A proline in a loop, with a glycine and an alanine just ahead of it, is the landmark of today's site. The target is a cysteine hydrolase family protein from Actinomycetes, and the binder is a 121-residue nanobody. Every structure and binding effect here comes from modeling, and none has been checked at the bench.

The target sequence: MGYRIDGIDPRCAALLVIDMQNDFLLEGAPLEVAQGRAMMPVVNGAIAAARASGMPVLFTRHAHNRDGTDMGMFARIYPAVAERTALIDGTPGTELYADLDRSPEEPVLAKTRYSAFHGTDLRDRLAGVRTLVLCGVTTEDCVQATARDAMFLDFEVLVLSDAAATYDHPDAGQGGMSADEVHAATLVVLAQSTADVRTAEEFARLCGGVVGEPVVLGE

The starting nanobody: QVQLVESGGGLVQAGGSLRLSCAASGFTISSYVIWWYRQAPGKEREWVAAIKVAEDKTWYADSVKGRFTISRDNAKNTVYLQMNSLKPEDTAVYYCNVHLKEDSPFATPYWGQGTQVTVSA

Predicted complex (target, then binder):
Amino acid sequence: MGYRIDGIDPRCAALLVIDMQNDFLLEGAPLEVAQGRAMMPVVNGAIAAARASGMPVLFTRHAHNRDGTDMGMFARIYPAVAERTALIDGTPGTELYADLDRSPEEPVLAKTRYSAFHGTDLRDRLAGVRTLVLCGVTTEDCVQATARDAMFLDFEVLVLSDAAATYDHPDAGQGGMSADEVHAATLVVLAQSTADVRTAEEFARLCGGVVGEPVVLGE
Amino acid sequence: QVQLVESGGGLVQAGGSLRLSCAASGFTISSYVIWWYRQAPGKEREWVAAIKVAEDKTWYADSVKGRFTISRDNAKNTVYLQMNSLKPEDTAVYYCNVHLKEDSPFATPYWGQGTQVTVSA
């Protein structure tokens, strides 16, 4: 059984918005997650709730070097990454989606792997944070990997069920699953073993209506 | 069958203009982002411009901003790259590209054969 978070102290929490980028969200994008585009109002609602409570908001972007030297196994899994036509720094594909409600002072962390902790300074940026709230794409890759790492680092983890999304998984030898099925199964696994799983509306209530001074990241 | 055919390349003096075409078949461009890349001899392929056809939204590499304009004609299923104020460093084979998802969760890049642009000093 997973755990339940009774309340969130925004002074000791952060919202992490994962990989809401053009290469995932534009119609016709090489790694398109259509449900990720469709959930934009919910993601923006979560961002607004975090700000209203004084909770810091951070964003990630997945971006590989233009010469492809930091791709690792991604080059063997994703044809568009291998061809340097997706997730390449300096292209519009790695830019955050235009409708995403980011303020210029909210940091954007570049990463090259699923987990936002892998090979990044995220842990240092989260010094003093007890509760990490996660949303973005994809539910089973970047969101799940980040949730697992955060739990291993002893964070309380909250995953926003209606502000995460994925794509249809065709049969790769183990059967296929629709985007909805992959999403639901991933959340079931996370709720059992890793995180509290709540809607963005429940997240806003968990902040307890706290109105306080903005929290500086790293506290 | 998915096909992209570039045309309109040629030899031009510095300061001149060319208009490249990317004619698509096997899919309808209006649902996609169409990309232009270029590759000079001995160099890596580099991105030049892109258009999200449905929204007529465009992006340009810094090296070509203000000189190149990408556009489309949905009736002809064709994307264009208008290249003005050409410089010798614009010399390259120019390719268009689309990503199609067909039977995979991950889109496959499809390339045209390319069209040569040579800018003389």

That proline is the target's Pro30. Numbering runs sequentially along each chain, without an antibody scheme. Swaps are always in the binder, and we compare each variant with the working design, our best so far.

## Trial 1: Position 101

We begin in CDR3 with p.Lys101Ile. The lysine hydrogen-bonds to the backbone of target Glu32. Against the target, this variant is predicted to perform worse than the working design. It finds no reliable pose, perhaps because isoleucine's side chain cannot donate that bond.

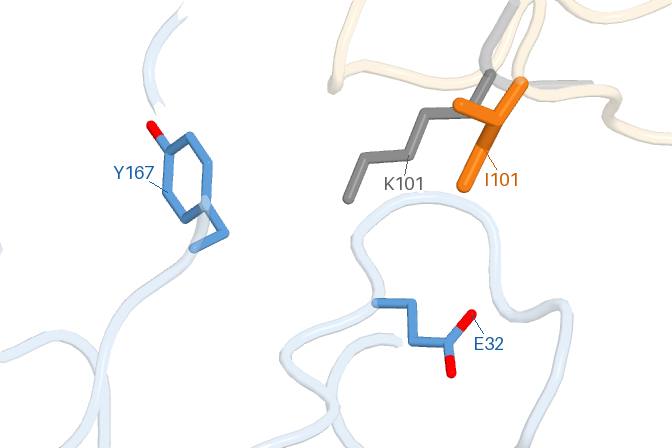
Here is p.Lys101Ile near Glu32 and Tyr167, with the old side chain gray, the new one orange and target residues blue. These views use one predicted model apiece and draw its polar contacts as dashes; the text goes by what most predictions agree on, which may be fewer bonds.

## Trial 2: Position 99

Next comes p.His99Asn, also in CDR3. The histidine touches target Pro30 and Thr85, hydrogen-bonding to the latter. The variant looks like a better binder in the model and becomes our working design.

Asparagine keeps the bond and the Pro30 contact. Binder Asn97 now meets Thr85, while binder Tyr37 and Lys52 bond to the backbones of target Arg84 and Glu27, respectively. A smaller polar group may let the surfaces settle together.

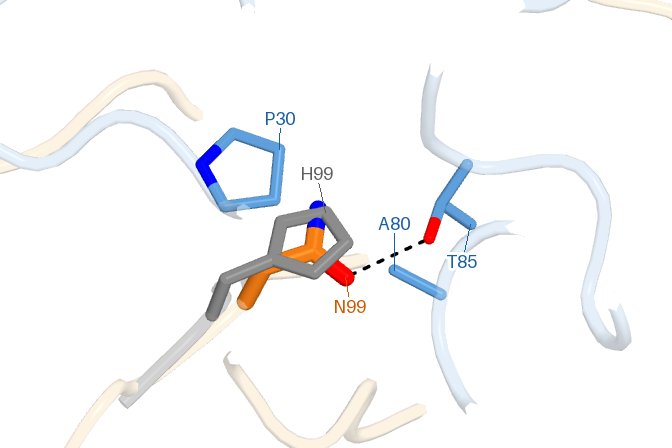
The p.His99Asn swap with target Pro30, Ala80 and Thr85.

## Trial 3: Positions 99 and 106

In p.Asn99Glu/p.Phe106Trp, we replace that asparagine and a CDR3 phenylalanine lying against target Leu31, Tyr78 and Tyr167. This is predicted to be a far weaker binder. No convincing pose emerges, and either a buried charge or an oversized ring could be responsible.

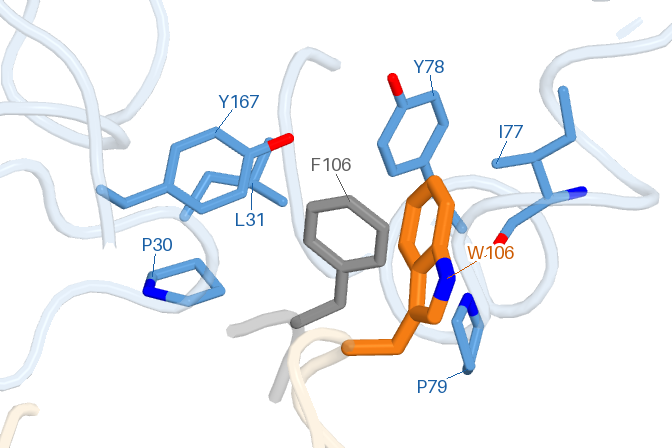
The p.Phe106Trp swap, laid onto the earlier pose, near target Leu31, Tyr78 and Tyr167.

## Trial 4: Position 107

Now take p.Ala107Gly. This CDR3 alanine rests on target Pro30 and shares a backbone-to-backbone hydrogen bond with it. My read of the prediction is probably no real difference, so alanine stays.

Glycine loses the packing but keeps the bond, which needs no side chain. Elsewhere, binder Glu46 gains contact with target Arg66, and binder Lys52 loses its bond to Glu27.

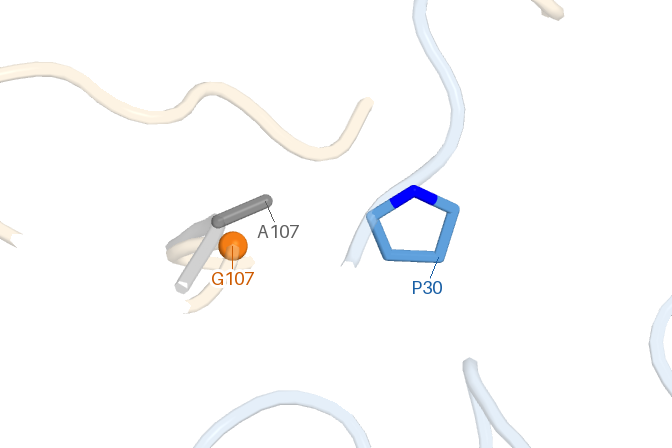
The p.Ala107Gly swap beside target Pro30.

## Trial 5: Position 59

With p.Trp59Ile we visit CDR2, where the tryptophan covers target Leu26 and Pro92. Predicted binding deteriorates sharply, and the model cannot place the binder with confidence. Isoleucine is hydrophobic too, but probably too small to span both partners.

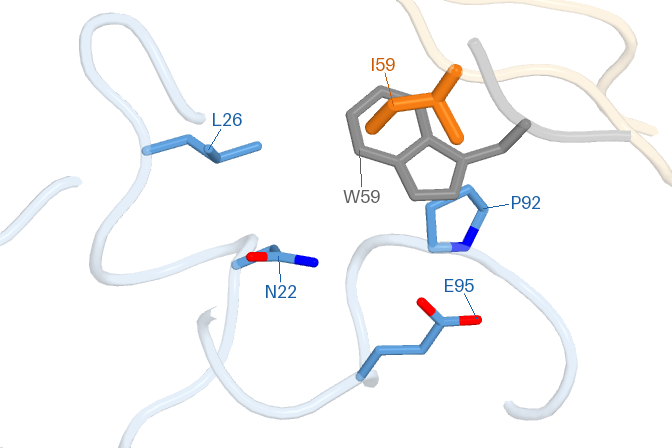
The p.Trp59Ile swap with target Leu26 and Pro92.

## Trial 6: Positions 101 and 107

The pair p.Lys101Phe/p.Ala107Phe changes the residues bonded to the backbones of target Glu32 and Pro30. The variant is expected to perform far worse, and its pose is uncertain. Losing the lysine's donor and crowding Pro30 are both plausible causes.

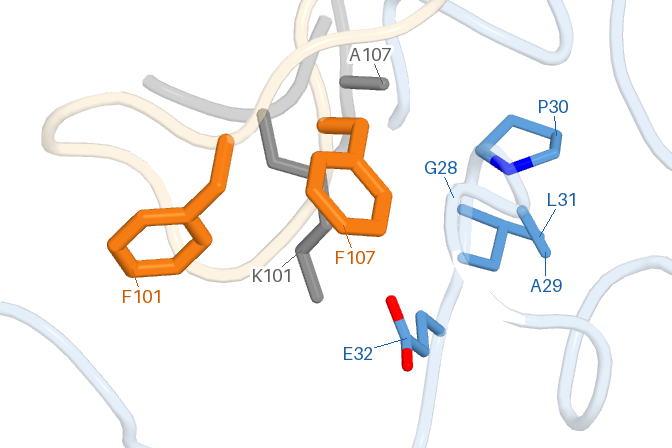
The p.Lys101Phe/p.Ala107Phe pair along target Gly28 through Glu32.

## Trial 7: Positions 32 and 106

In p.Tyr32Leu/p.Phe106Arg, the CDR1 tyrosine only grazes target Gly28, while the phenylalanine sits against Leu31, Tyr78 and Tyr167. This looks like a worse binder in the model.

Leucine still grazes Gly28. Arginine contacts target Ile77 and Tyr78 and bonds to Ile77's backbone, but gives up Leu31 and Tyr167. Binder Lys52 also loses its Glu27 bond, while Glu46 reaches target Arg66. I suspect the lost aromatic packing, though neither swap is tested alone.

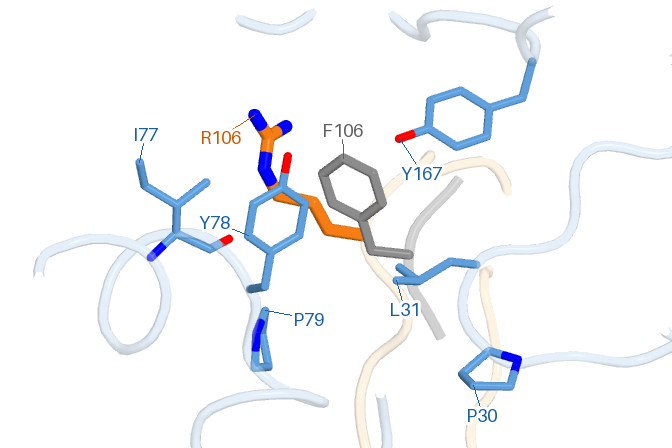
The p.Phe106Arg swap among target Leu31, Ile77, Tyr78 and Tyr167.

## Trial 8: Position 103

Then comes p.Asp103Gly, at a CDR3 aspartate with no lasting target contact. The variant is a far stronger binder by prediction, and we carry it forward.

Glycine merely brushes target Pro170. Binder Phe106 adds target Ile77, and binder Trp47 loses Gly90. Such small shifts hardly explain the gain. Glycine may ease the loop's turn, or shedding a negative charge may suit this acidic site.

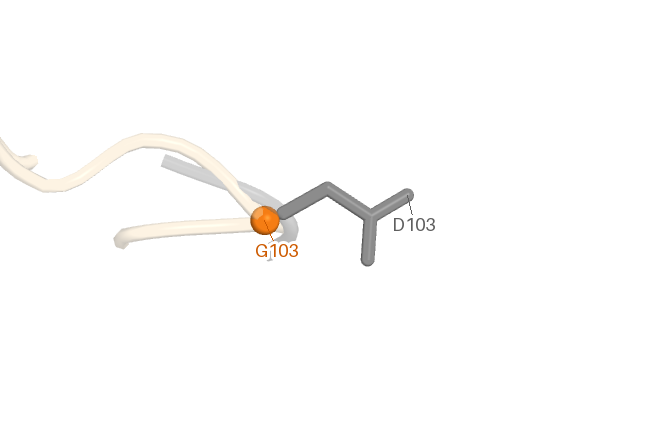
The p.Asp103Gly swap, with no target residue close enough to draw.

## Trial 9: Positions 107 and 108

With p.Ala107Val/p.Thr108Phe, we change the alanine on target Pro30 and a threonine that skims Pro79. My read is a probable large loss in predicted affinity. No dependable pose appears, and added bulk at either position might push CDR3 away.

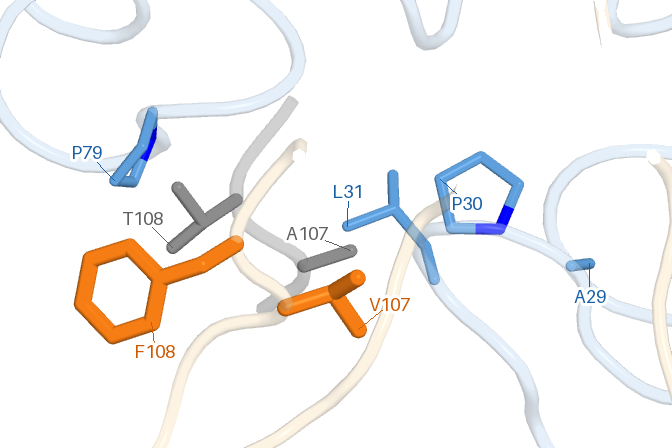
The p.Ala107Val/p.Thr108Phe pair near target Pro30 and Pro79.

## Trial 10: Position 107 again

We revisit p.Ala107Gly, now with Gly103 in place and alanine still against target Pro30. Modeled binding declines versus the working design.

The backbone bond survives, but the Pro30 packing goes, as does binder Phe106's contact with target Ile77. Since this swap was neutral earlier, its effect seems to depend on the surrounding sequence.

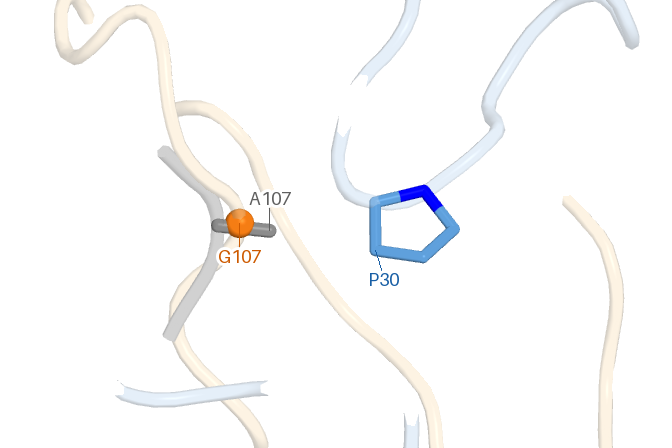
The p.Ala107Gly swap next to target Pro30.

## Trial 11: Positions 105 and 109

The swaps p.Pro105Trp/p.Pro109Gly replace two CDR3 prolines. The first touches target Tyr167 and Pro170, and the second Pro79, Ala80 and Glu83. The variant is predicted to perform far worse.

Yet tryptophan reaches target Phe24, Leu31, Val33, Tyr78, Thr138 and Tyr167, and bonds to the Leu31 and Glu32 backbones. Glycine only just meets Glu83. Other contacts reshuffle, with binder Trp59 leaving Leu26 and Asn97 leaving Thr85. Removing both prolines may cost the loop its shape, however well connected one new residue looks.

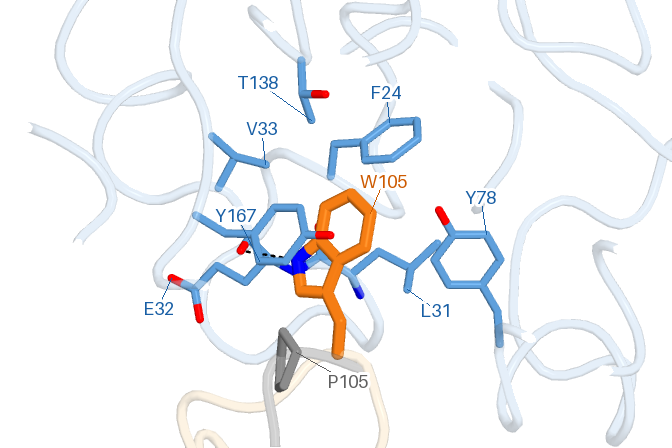
The p.Pro105Trp swap among target Phe24, Leu31, Tyr78 and Tyr167.

## Trial 12: Position 97

Consider p.Asn97Trp, where the asparagine sits against target Thr85. Computationally, this looks like a much worse binder. It has no trustworthy pose, likely because binder Tyr37, Asn99 and Trp111 already surround Thr85 and leave little room.

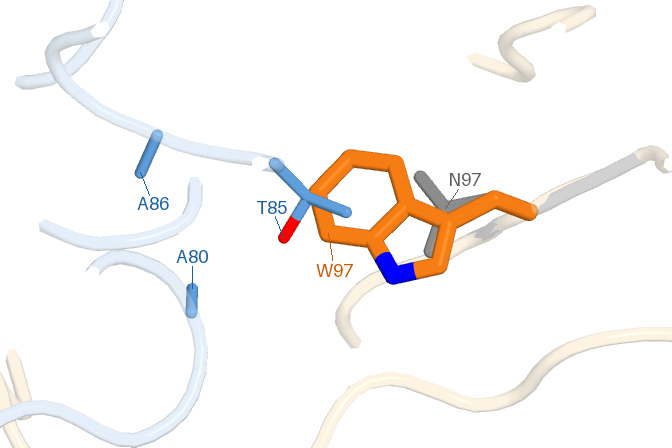
The p.Asn97Trp swap, laid onto the earlier pose, near target Ala80, Thr85 and Ala86.

## Trial 13: Positions 31, 59 and 101

In p.Ser31Lys/p.Trp59Ile/p.Lys101Met, the serine lightly touches target Glu27 and Gly28, the tryptophan covers Leu26 and Pro92, and the lysine bonds to Glu32. We expect a far weaker binder, and the pose is unresolved. Since p.Trp59Ile was very costly alone, it may suffice to explain this.

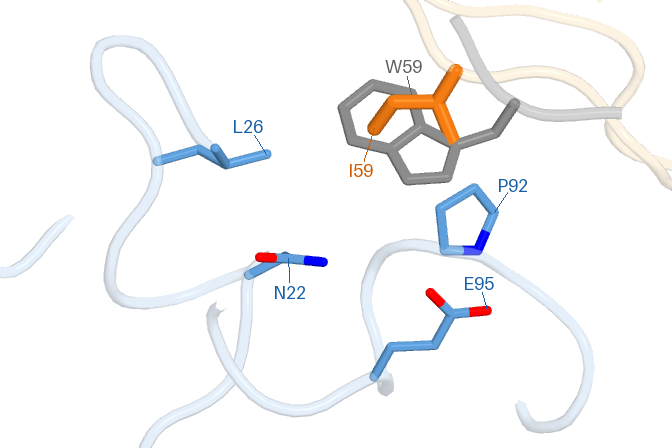
The p.Trp59Ile swap near target Asn22, Leu26, Pro92 and Glu95.

## Trial 14: Positions 33, 50 and 99

Now we have p.Val33Tyr/p.Ala50Arg/p.Asn99Glu. The valine grazes target Leu26, the alanine grazes Pro92, and the asparagine links Pro30 and Thr85. I read the prediction as a probable steep loss in affinity. The binder never settles convincingly. All three swaps add bulk and two add charge, so we cannot single one out.

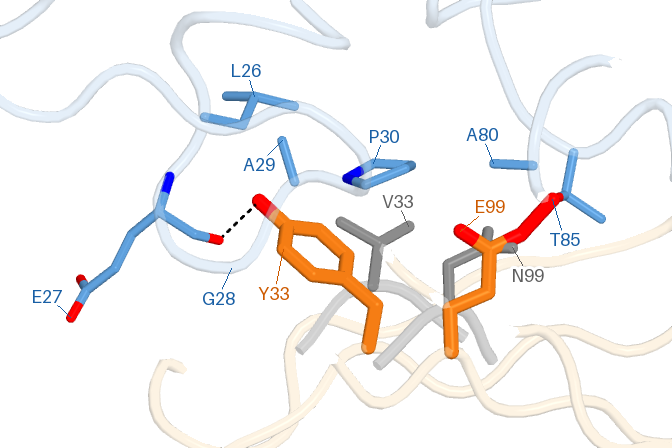
The p.Val33Tyr and p.Asn99Glu swaps near target Leu26, Pro30 and Thr85.

## Trial 15: Positions 34, 54 and 100

The set p.Ile34Met/p.Ala54Ser/p.Leu100Val changes one residue in each CDR, none in steady contact with the target. Predicted binding improves, and all three enter the working design.

Only the serine touches the target, faintly, at Glu27. However, binder Val33 gains a backbone-to-backbone bond with target Gly28, Val53 replaces Lys52 against Glu27, and Pro109 reaches Thr85. Together, the swaps may reposition the loops.

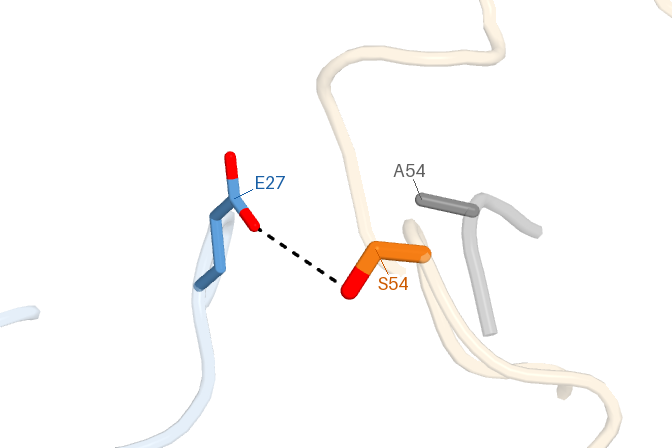
The p.Ala54Ser swap beside target Glu27.

## Trial 16: Positions 52 and 107

In p.Lys52Ser/p.Ala107Gly, the CDR2 lysine leans on target Leu26 and the alanine on Pro30. The variant is predicted to perform better, and we keep both swaps.

Serine makes no steady contact, glycine retains the backbone bond, and binder Trp35 now meets Pro30. Two smaller residues may allow a closer approach. Glycine alone did not help earlier designs, and serine is untested alone, so credit stays with the pair.

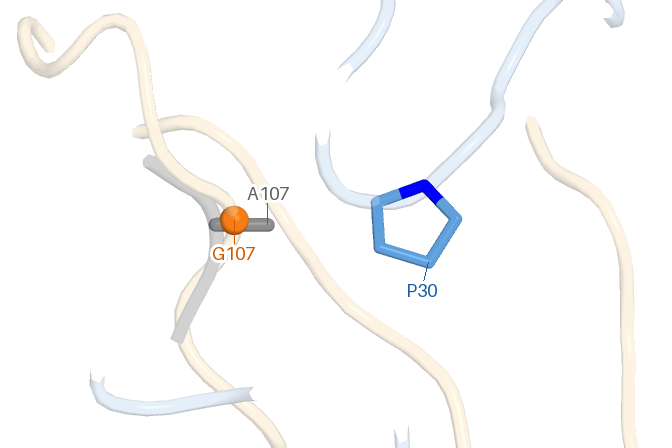
The p.Ala107Gly swap with target Pro30.

## What the target wants

That variant is our overall best, with a confidently modeled interface and far better predicted binding than the start. It carries p.Ile34Met/p.Lys52Ser/p.Ala54Ser/p.His99Asn/p.Leu100Val/p.Asp103Gly/p.Ala107Gly.

Its sequence: QVQLVESGGGLVQAGGSLRLSCAASGFTISSYVMWWYRQAPGKEREWVAAISVSEDKTWYADSVKGRFTISRDNAKNTVYLQMNSLKPEDTAVYYCNVNVKEGSPFGTPYWGQGTQVTVSA

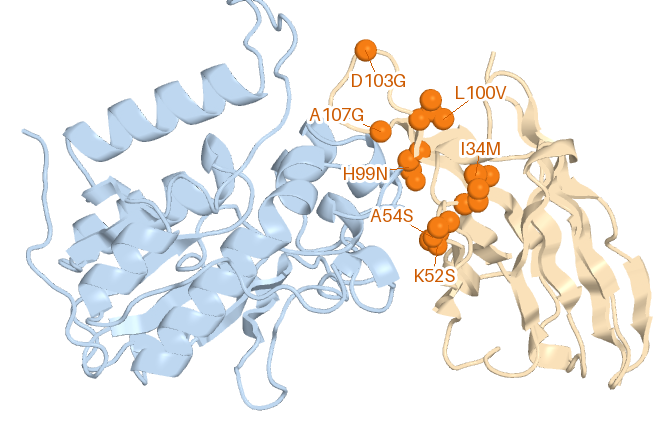
The whole final complex, with the target pale blue, the binder pale orange and side chains changed from the start as orange spheres.

The predictions favor broad aromatic cover: binder Trp59 over target Leu26 and Pro92, supported by Trp35 and Trp47, and binder Phe106 against Leu31, Tyr78 and Tyr167. Around target Thr85, they favor compact, neutral polar side chains at binder positions 97 and 99.

They also favor binder Lys101 as a donor to Glu32, glycine at 103, and a small residue at 107 whose backbone can reach Pro30. The final model retains binder Pro105 and Pro109, along with framework links from Glu44 and Tyr37 to target Arg84 and from Trp111 to Glu83.

What they disfavor is shrinking Trp59, making position 101 hydrophobic, removing both prolines, and adding bulk or charge around the target's Pro30 and Thr85.